A lone tryptophan sits among the arginines, glutamates and threonines of a mostly helical site on the target, an HTH tetR-type domain-containing protein.

Target sequence: MRSKTTRDEIIGAADDLFSRQGYEHTSFADIADVVKISRGNFYHHFKSKDEILDAVINRRLTDRQAMLERWEIEGETPEDRIRSFIDILIVNGEKIKRYGCPIGTLTSELAKLNHTAQGDANRLFTLFRTWLRRQFAALGREADADLLAMHLLARSQGVATLSNAFQDEEFVRQEVEQMYGWLRSCAAGSAPE

Starting minibinder: GIEEALRRIAIALYYAMEGDDPEEKKLYNDLMDFIIHNLTPEEYQLFIKIYREVYAELKRLAQ

All structures and binding outcomes here are model predictions, so experiments might show something different. Each design edits the template, meaning the best binder so far, which at first is the starting sequence.

## Design 1

Is Y to R at position 51 predicted to leave binding better or worse than the template's?

Result: Far worse. On the binder's third helix, Y51 hydrogen-bonds to target E69 and rests against E69 and I73. The arginine variant cannot be placed reliably, so its contacts offer no explanation.

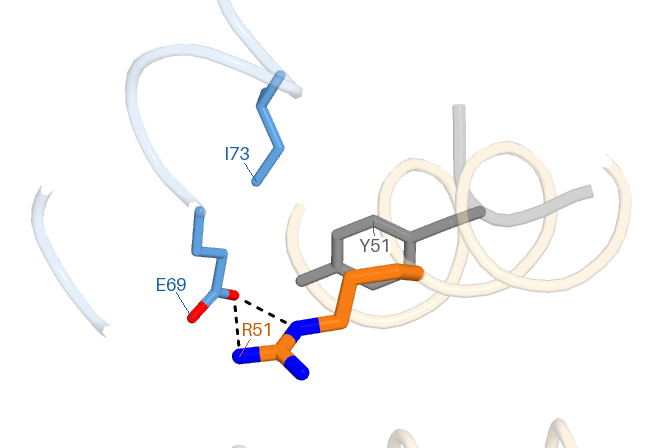
Y to R at position 51, with the old side chain gray, the new one orange, and target E69 and I73 blue. Here and below, any dashes link polar atoms that lie close in one sampled model; the text counts only contacts that most of the models share.

## Design 2

Is a binder with I to D at position 36 expected to be at least as good as the template?

Result: No, it falls far short. I36, on the second helix, lies against target L127 and T130, while its backbone hydrogen-bonds to R134. No dependable pose emerges with aspartate, whose charge is probably costly to bury there.

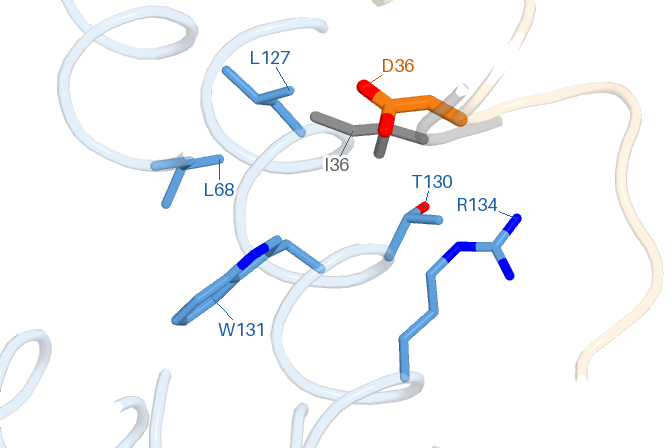
I to D at position 36, overlaid on the template's pose, with target L68, L127, T130, W131 and R134.

## Design 3

Can I to A at position 36 be regarded as beneficial for predicted binding?

Result: No, it is highly detrimental. Alanine adds no charge, yet the binder's placement again becomes uncertain. This suggests that the patch at target L127 and T130 needs nonpolar bulk that a methyl group cannot supply.

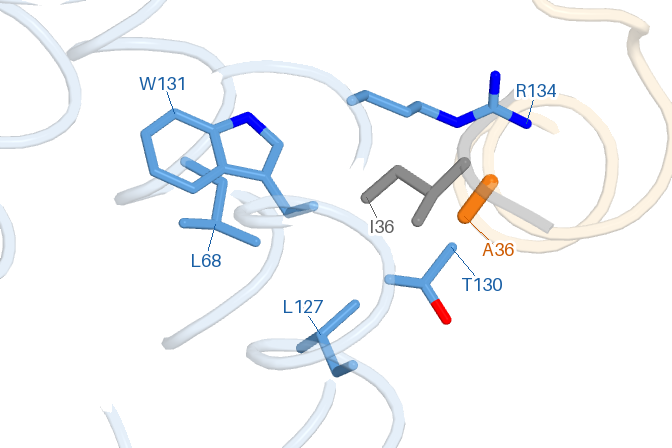
I to A at position 36, overlaid on the template's pose, with target L127, T130 and W131.

## Design 4

Which is predicted to bind more tightly, the template or a variant with N to F at position 29 and D to V at position 33?

Result: The template, by far. Binder N29 hydrogen-bonds to target T62 and Q65, while D33 only grazes Q65 and R123. A phenylalanine side chain cannot make those bonds, but the variant's pose is uncertain and neither edit is isolated.

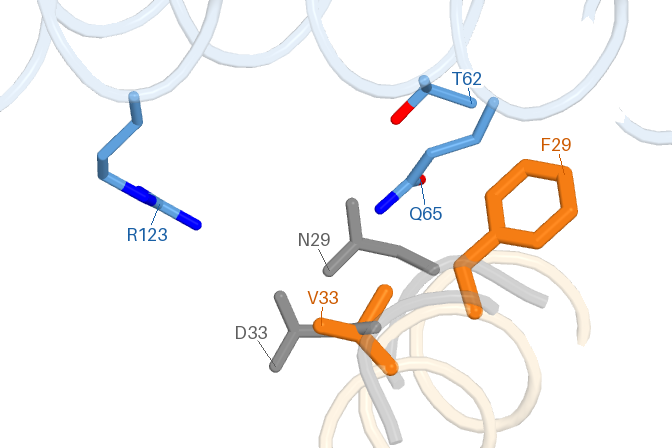
N to F at position 29 and D to V at position 33, overlaid on the template's pose, with target T62, Q65 and R123.

## Design 5

Does P to N at position 41 improve modelled recognition of the target?

Result: Yes, greatly, and this becomes the template. At the start of the third helix, proline only brushes target R134 and E142. Asparagine hydrogen-bonds to both, which suits an amide that can donate and accept. Binder Y44 also settles against target E72.

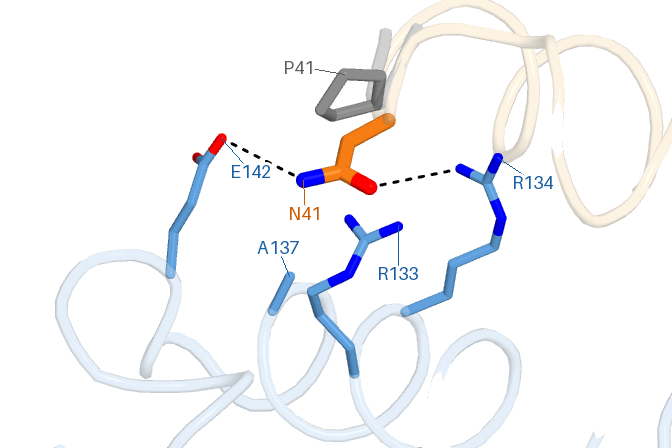
P to N at position 41, with target R133, R134, A137 and E142.

## Design 6

Would D to S at position 21 with Y to R at position 51 hurt the binder's predicted grip?

Result: No, it should hold about steady, and the template stays. Loop position 21 makes no lasting contact either way. R51 trades tyrosine's contacts for salt bridges to target E69 and E72. Binder Y44 and Y55 gain hydrogen bonds, while H37 loses one to target T130. The contrast with Design 1 suggests that R51 depends on the rest of the binder.

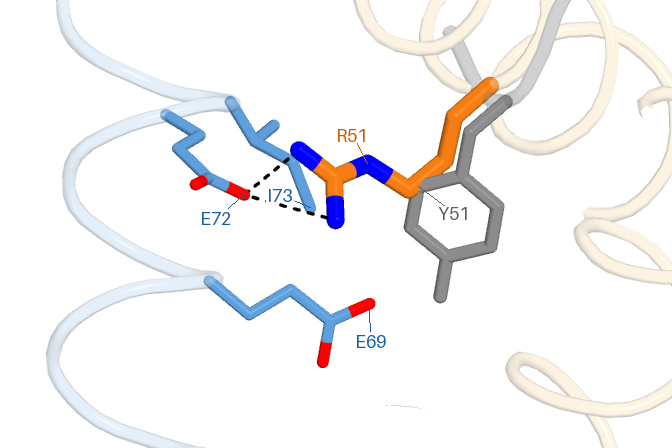
Y to R at position 51, with target E69, E72 and I73.

## Design 7

Does M to S at position 17 leave computed binding better or worse than the template's?

Result: Better, and the edit is carried forward. On the first helix, methionine and serine alike scarcely reach target E69, so the contacts do not explain the gain.

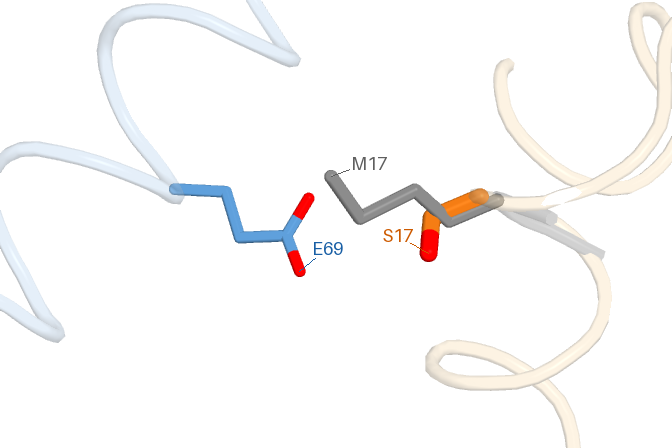
M to S at position 17, with target E69.

## Design 8

Is a variant with H to L at position 37 and R to M at position 52 expected to at least match the template?

Result: No, it falls well short. Leucine still touches target T130 but loses histidine's hydrogen bond to it and the contact with T126. Methionine lies against target I73, giving up arginine's hydrogen bonds to the backbone of E72 and G75.

These losses apparently outweigh both the removal of a like charge near target R81 and new contacts from binder D33 and I36. Either edit could be responsible.

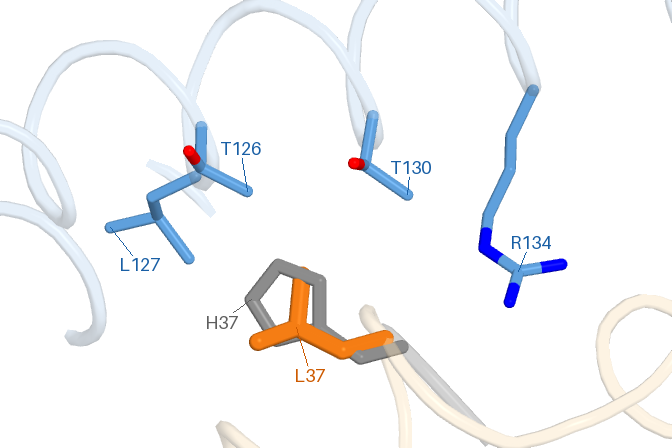
H to L at position 37, with target T126, L127, T130 and R134.

## Design 9

Is Y to K at position 28 beneficial for modelled engagement of the target?

Result: No, it is strongly detrimental. On the second helix, Y28 spreads across target T62, Q65, A66 and E69 and hydrogen-bonds to E69. Lysine forms a salt bridge with E69 but packs only against A66. The charge pair seems a poor substitute for the ring's broad surface.

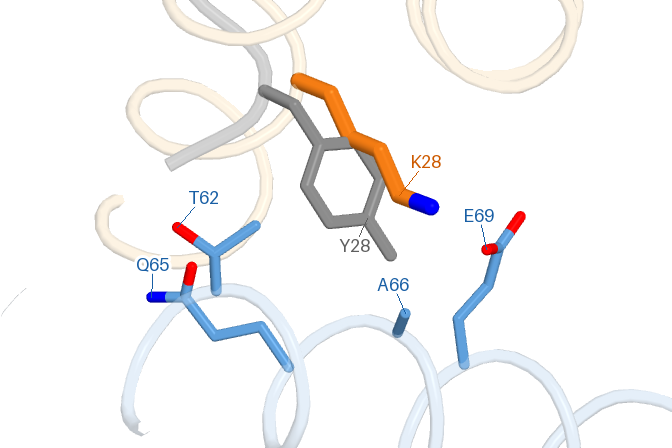
Y to K at position 28, with target T62, Q65, A66 and E69.

## Design 10

Compare the template with a variant carrying Y to K at position 28 and I to R at position 48: which has the tighter predicted binding?

Result: The template, by a wide margin. The variant removes both the Y28 ring and the isoleucine resting on target E72, and it has no trustworthy pose. Since K28 is already damaging alone, the effect of R48 remains unknown.

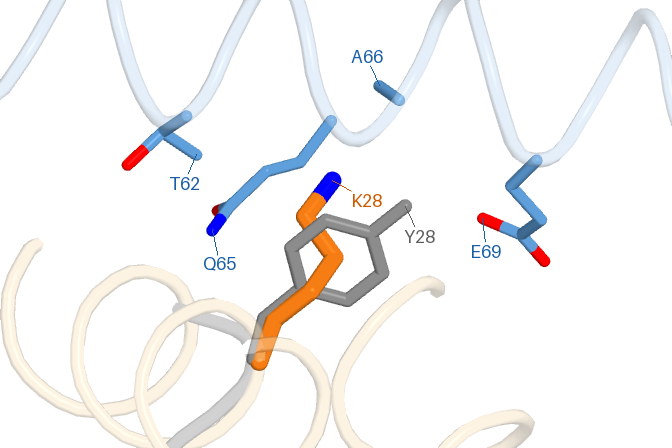
Y to K at position 28, overlaid on the template's pose, with target T62, Q65, A66 and E69.

## Design 11

Does Y to M at position 44 confer better predicted recognition?

Result: No, recognition worsens sharply. From the third helix, Y44 spans target E72 and R134 and hydrogen-bonds to E72. Methionine has neither the ring nor the hydroxyl, which may be why no clear binding arrangement emerges.

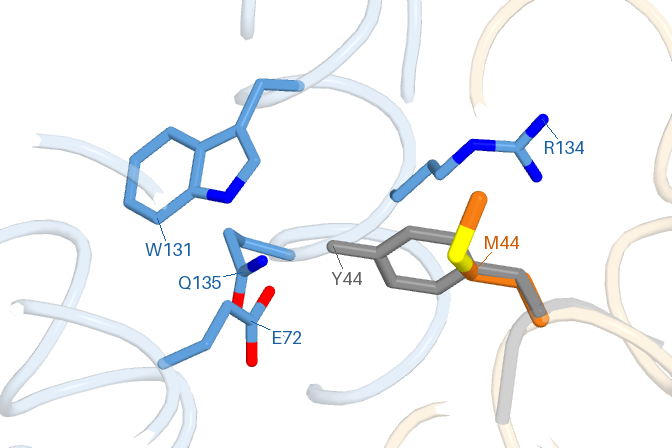
Y to M at position 44, overlaid on the template's pose, with target E72, W131, R134 and Q135.

## Design 12

Would Y to R at position 55 weaken the binder's modelled hold?

Result: No, binding should stay about level, and the template is unchanged. Both side chains lean on target I73 from the third helix. Arginine's long carbon stem plausibly stands in for the ring.

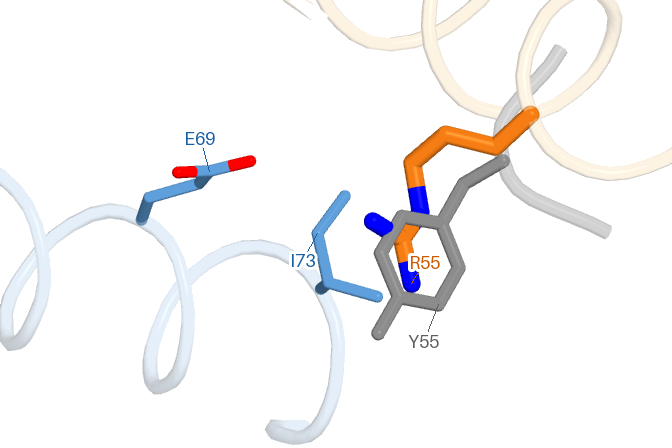
Y to R at position 55, with target E69 and I73.

## Design 13

Is binding predicted to be better or worse with I to E at position 36?

Result: Much worse. Glutamate reaches farther than aspartate, but this variant also lacks a reliable pose. Together with the alanine result, this points to a need for a sizeable hydrophobic group against target L127 and T130.

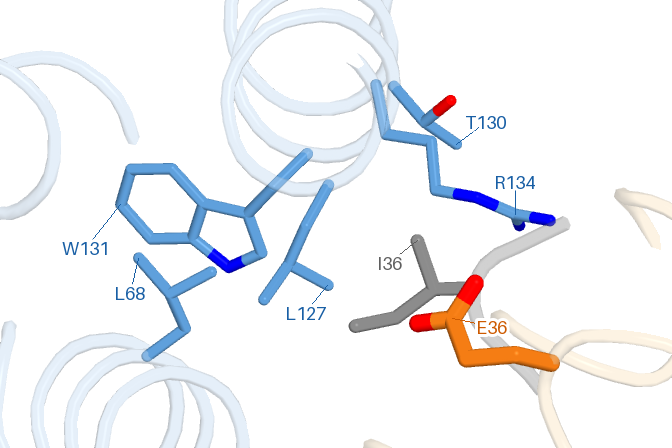
I to E at position 36, with target L68, L127, T130, W131 and R134.

## Design 14

With K to S at position 25 and Y to S at position 28, does predicted binding clear the bar set by the template?

Result: No, it falls far below. Binder K25 loses its salt bridge to target D8, Y28's broad contact disappears, and neither serine holds on to the target. New contacts from binder L13 and S17 to target E69 apparently cannot compensate. The two edits' shares cannot be separated.

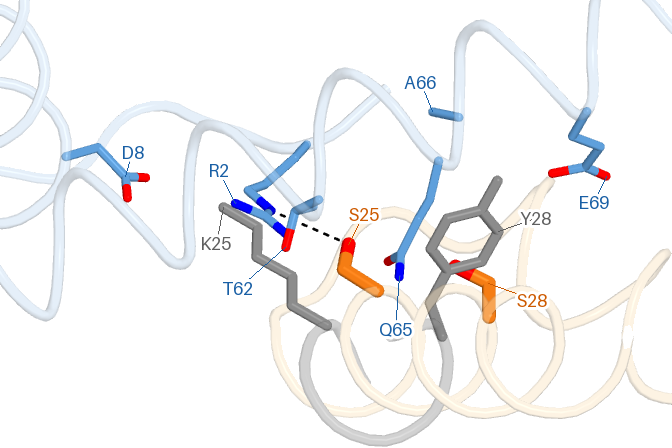
K to S at position 25 and Y to S at position 28, with target D8, T62, Q65, A66 and E69.

## Design 15

Can D to S at position 21 with N to Q at position 29 be regarded as beneficial for computed binding?

Result: Yes, and both edits enter the template. Q29 keeps the backbone hydrogen bond to target Q65, while its longer side chain bonds to T62 instead of Q65. S21 still has no stable target contact. Glutamine's reach may help, though it is not tested alone.

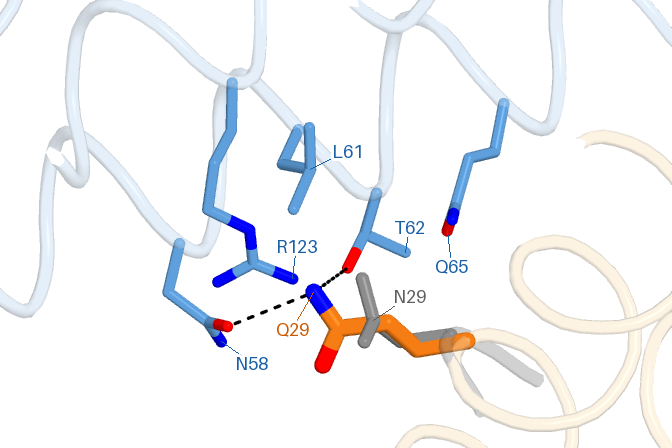
N to Q at position 29, with target N58, L61, T62 and Q65.

## Design 16

Which is expected to bind more tightly, the template or a variant with H to K at position 37 and N to P at position 41?

Result: The template, by a long way. Binder H37 sits against target T126 and T130 and hydrogen-bonds to T130, while N41 bonds to R134 and E142. The variant cannot be positioned with confidence. Proline reverses the gain of Design 5, so lysine's own effect is unclear.

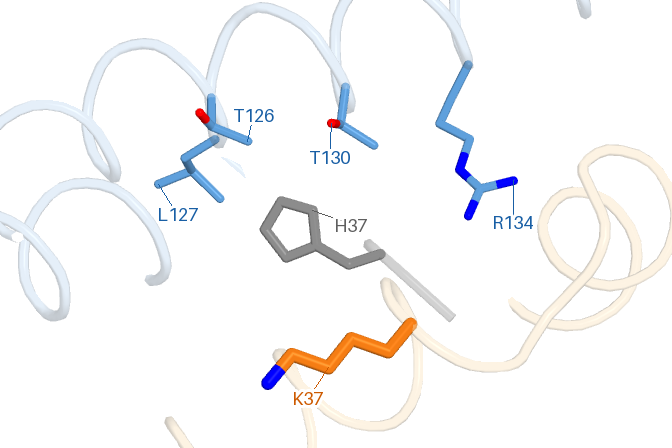
H to K at position 37, overlaid on the template's pose, with target T126, L127, T130 and R134.

## Design 17

Does N to F at position 41 improve predicted recognition of the target?

Result: No, recognition worsens. The ring lies across target R133, R134, A137 and E142, but asparagine's hydrogen bonds are gone, as is the backbone bond from binder T40 to R134. This charged patch seems to prefer polar partners to added bulk.

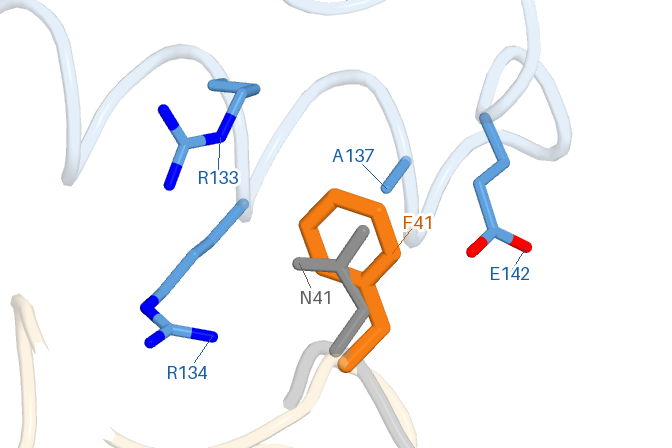
N to F at position 41, with target R133, R134, A137 and E142.

## Design 18

Would N to D at position 41 with Y to R at position 51 hurt the binder's computed grip?

Result: No, it would improve it, and both edits are kept. D41 forms salt bridges with target R133 and R134, and R51 with E69 and E72. Binder Y44 gains hydrogen bonds to target W131 and Q135, and Y55 to E69, while H37 loses its bond to T130. The even outcome with R51 in Design 6 hints that D41 matters, but the gain belongs to the pair.

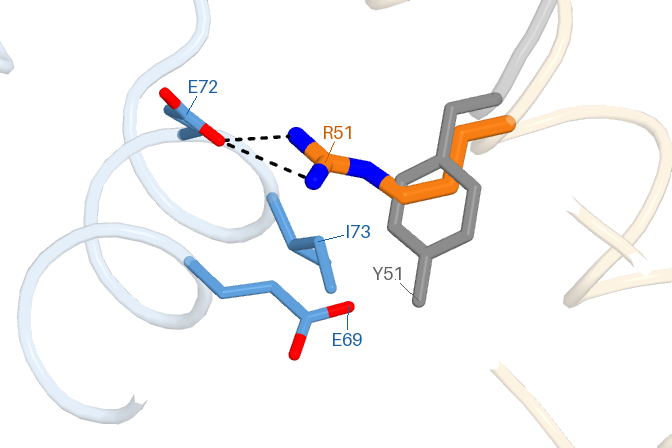
Y to R at position 51, with target E69, E72 and I73.

## The best design

Design 18 is the best overall, with a confidently modelled interface and far better predicted binding than the start. It carries M to S at position 17, D to S at position 21, N to Q at position 29, P to D at position 41 and Y to R at position 51.

Final sequence: GIEEALRRIAIALYYASEGDSPEEKKLYQDLMDFIIHNLTDEEYQLFIKIRREVYAELKRLAQ

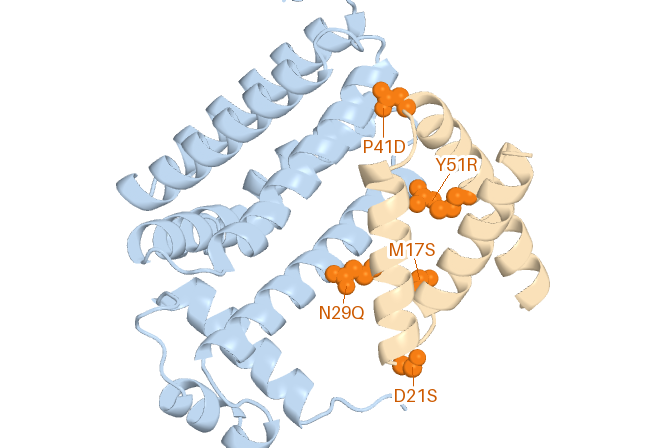
The final complex, with the target pale blue, the binder pale orange and side chains that differ from the start as orange spheres.

## What this target wants

The predictions favor three anchors on the binder: a bulky hydrophobic I36 against target L127, T130 and W131, an aromatic Y28 across Q65, A66 and E69, and Y44 between E72 and R134, with its hydroxyl available for hydrogen bonds.

Around these, they favor polar partners. Binder position 41 does well with asparagine, and better with aspartate facing target R133 and R134 when R51 also faces E69 and E72. Glutamine suits position 29, at least alongside S21, and bonds to target N58 in the final model. Serine is preferred to methionine at 17 for no evident reason, while 55 accepts tyrosine or arginine.

The predictions argue against alanine or an acid at 36, losing the ring at 28 or 44, proline or phenylalanine at 41, and nonpolar replacements of the pairs at 29 and 33 or 37 and 52. Opposite charge alone is not enough: K28 fares poorly despite its salt bridge, and R51 is tolerated only in the designs that also have a polar residue at 41.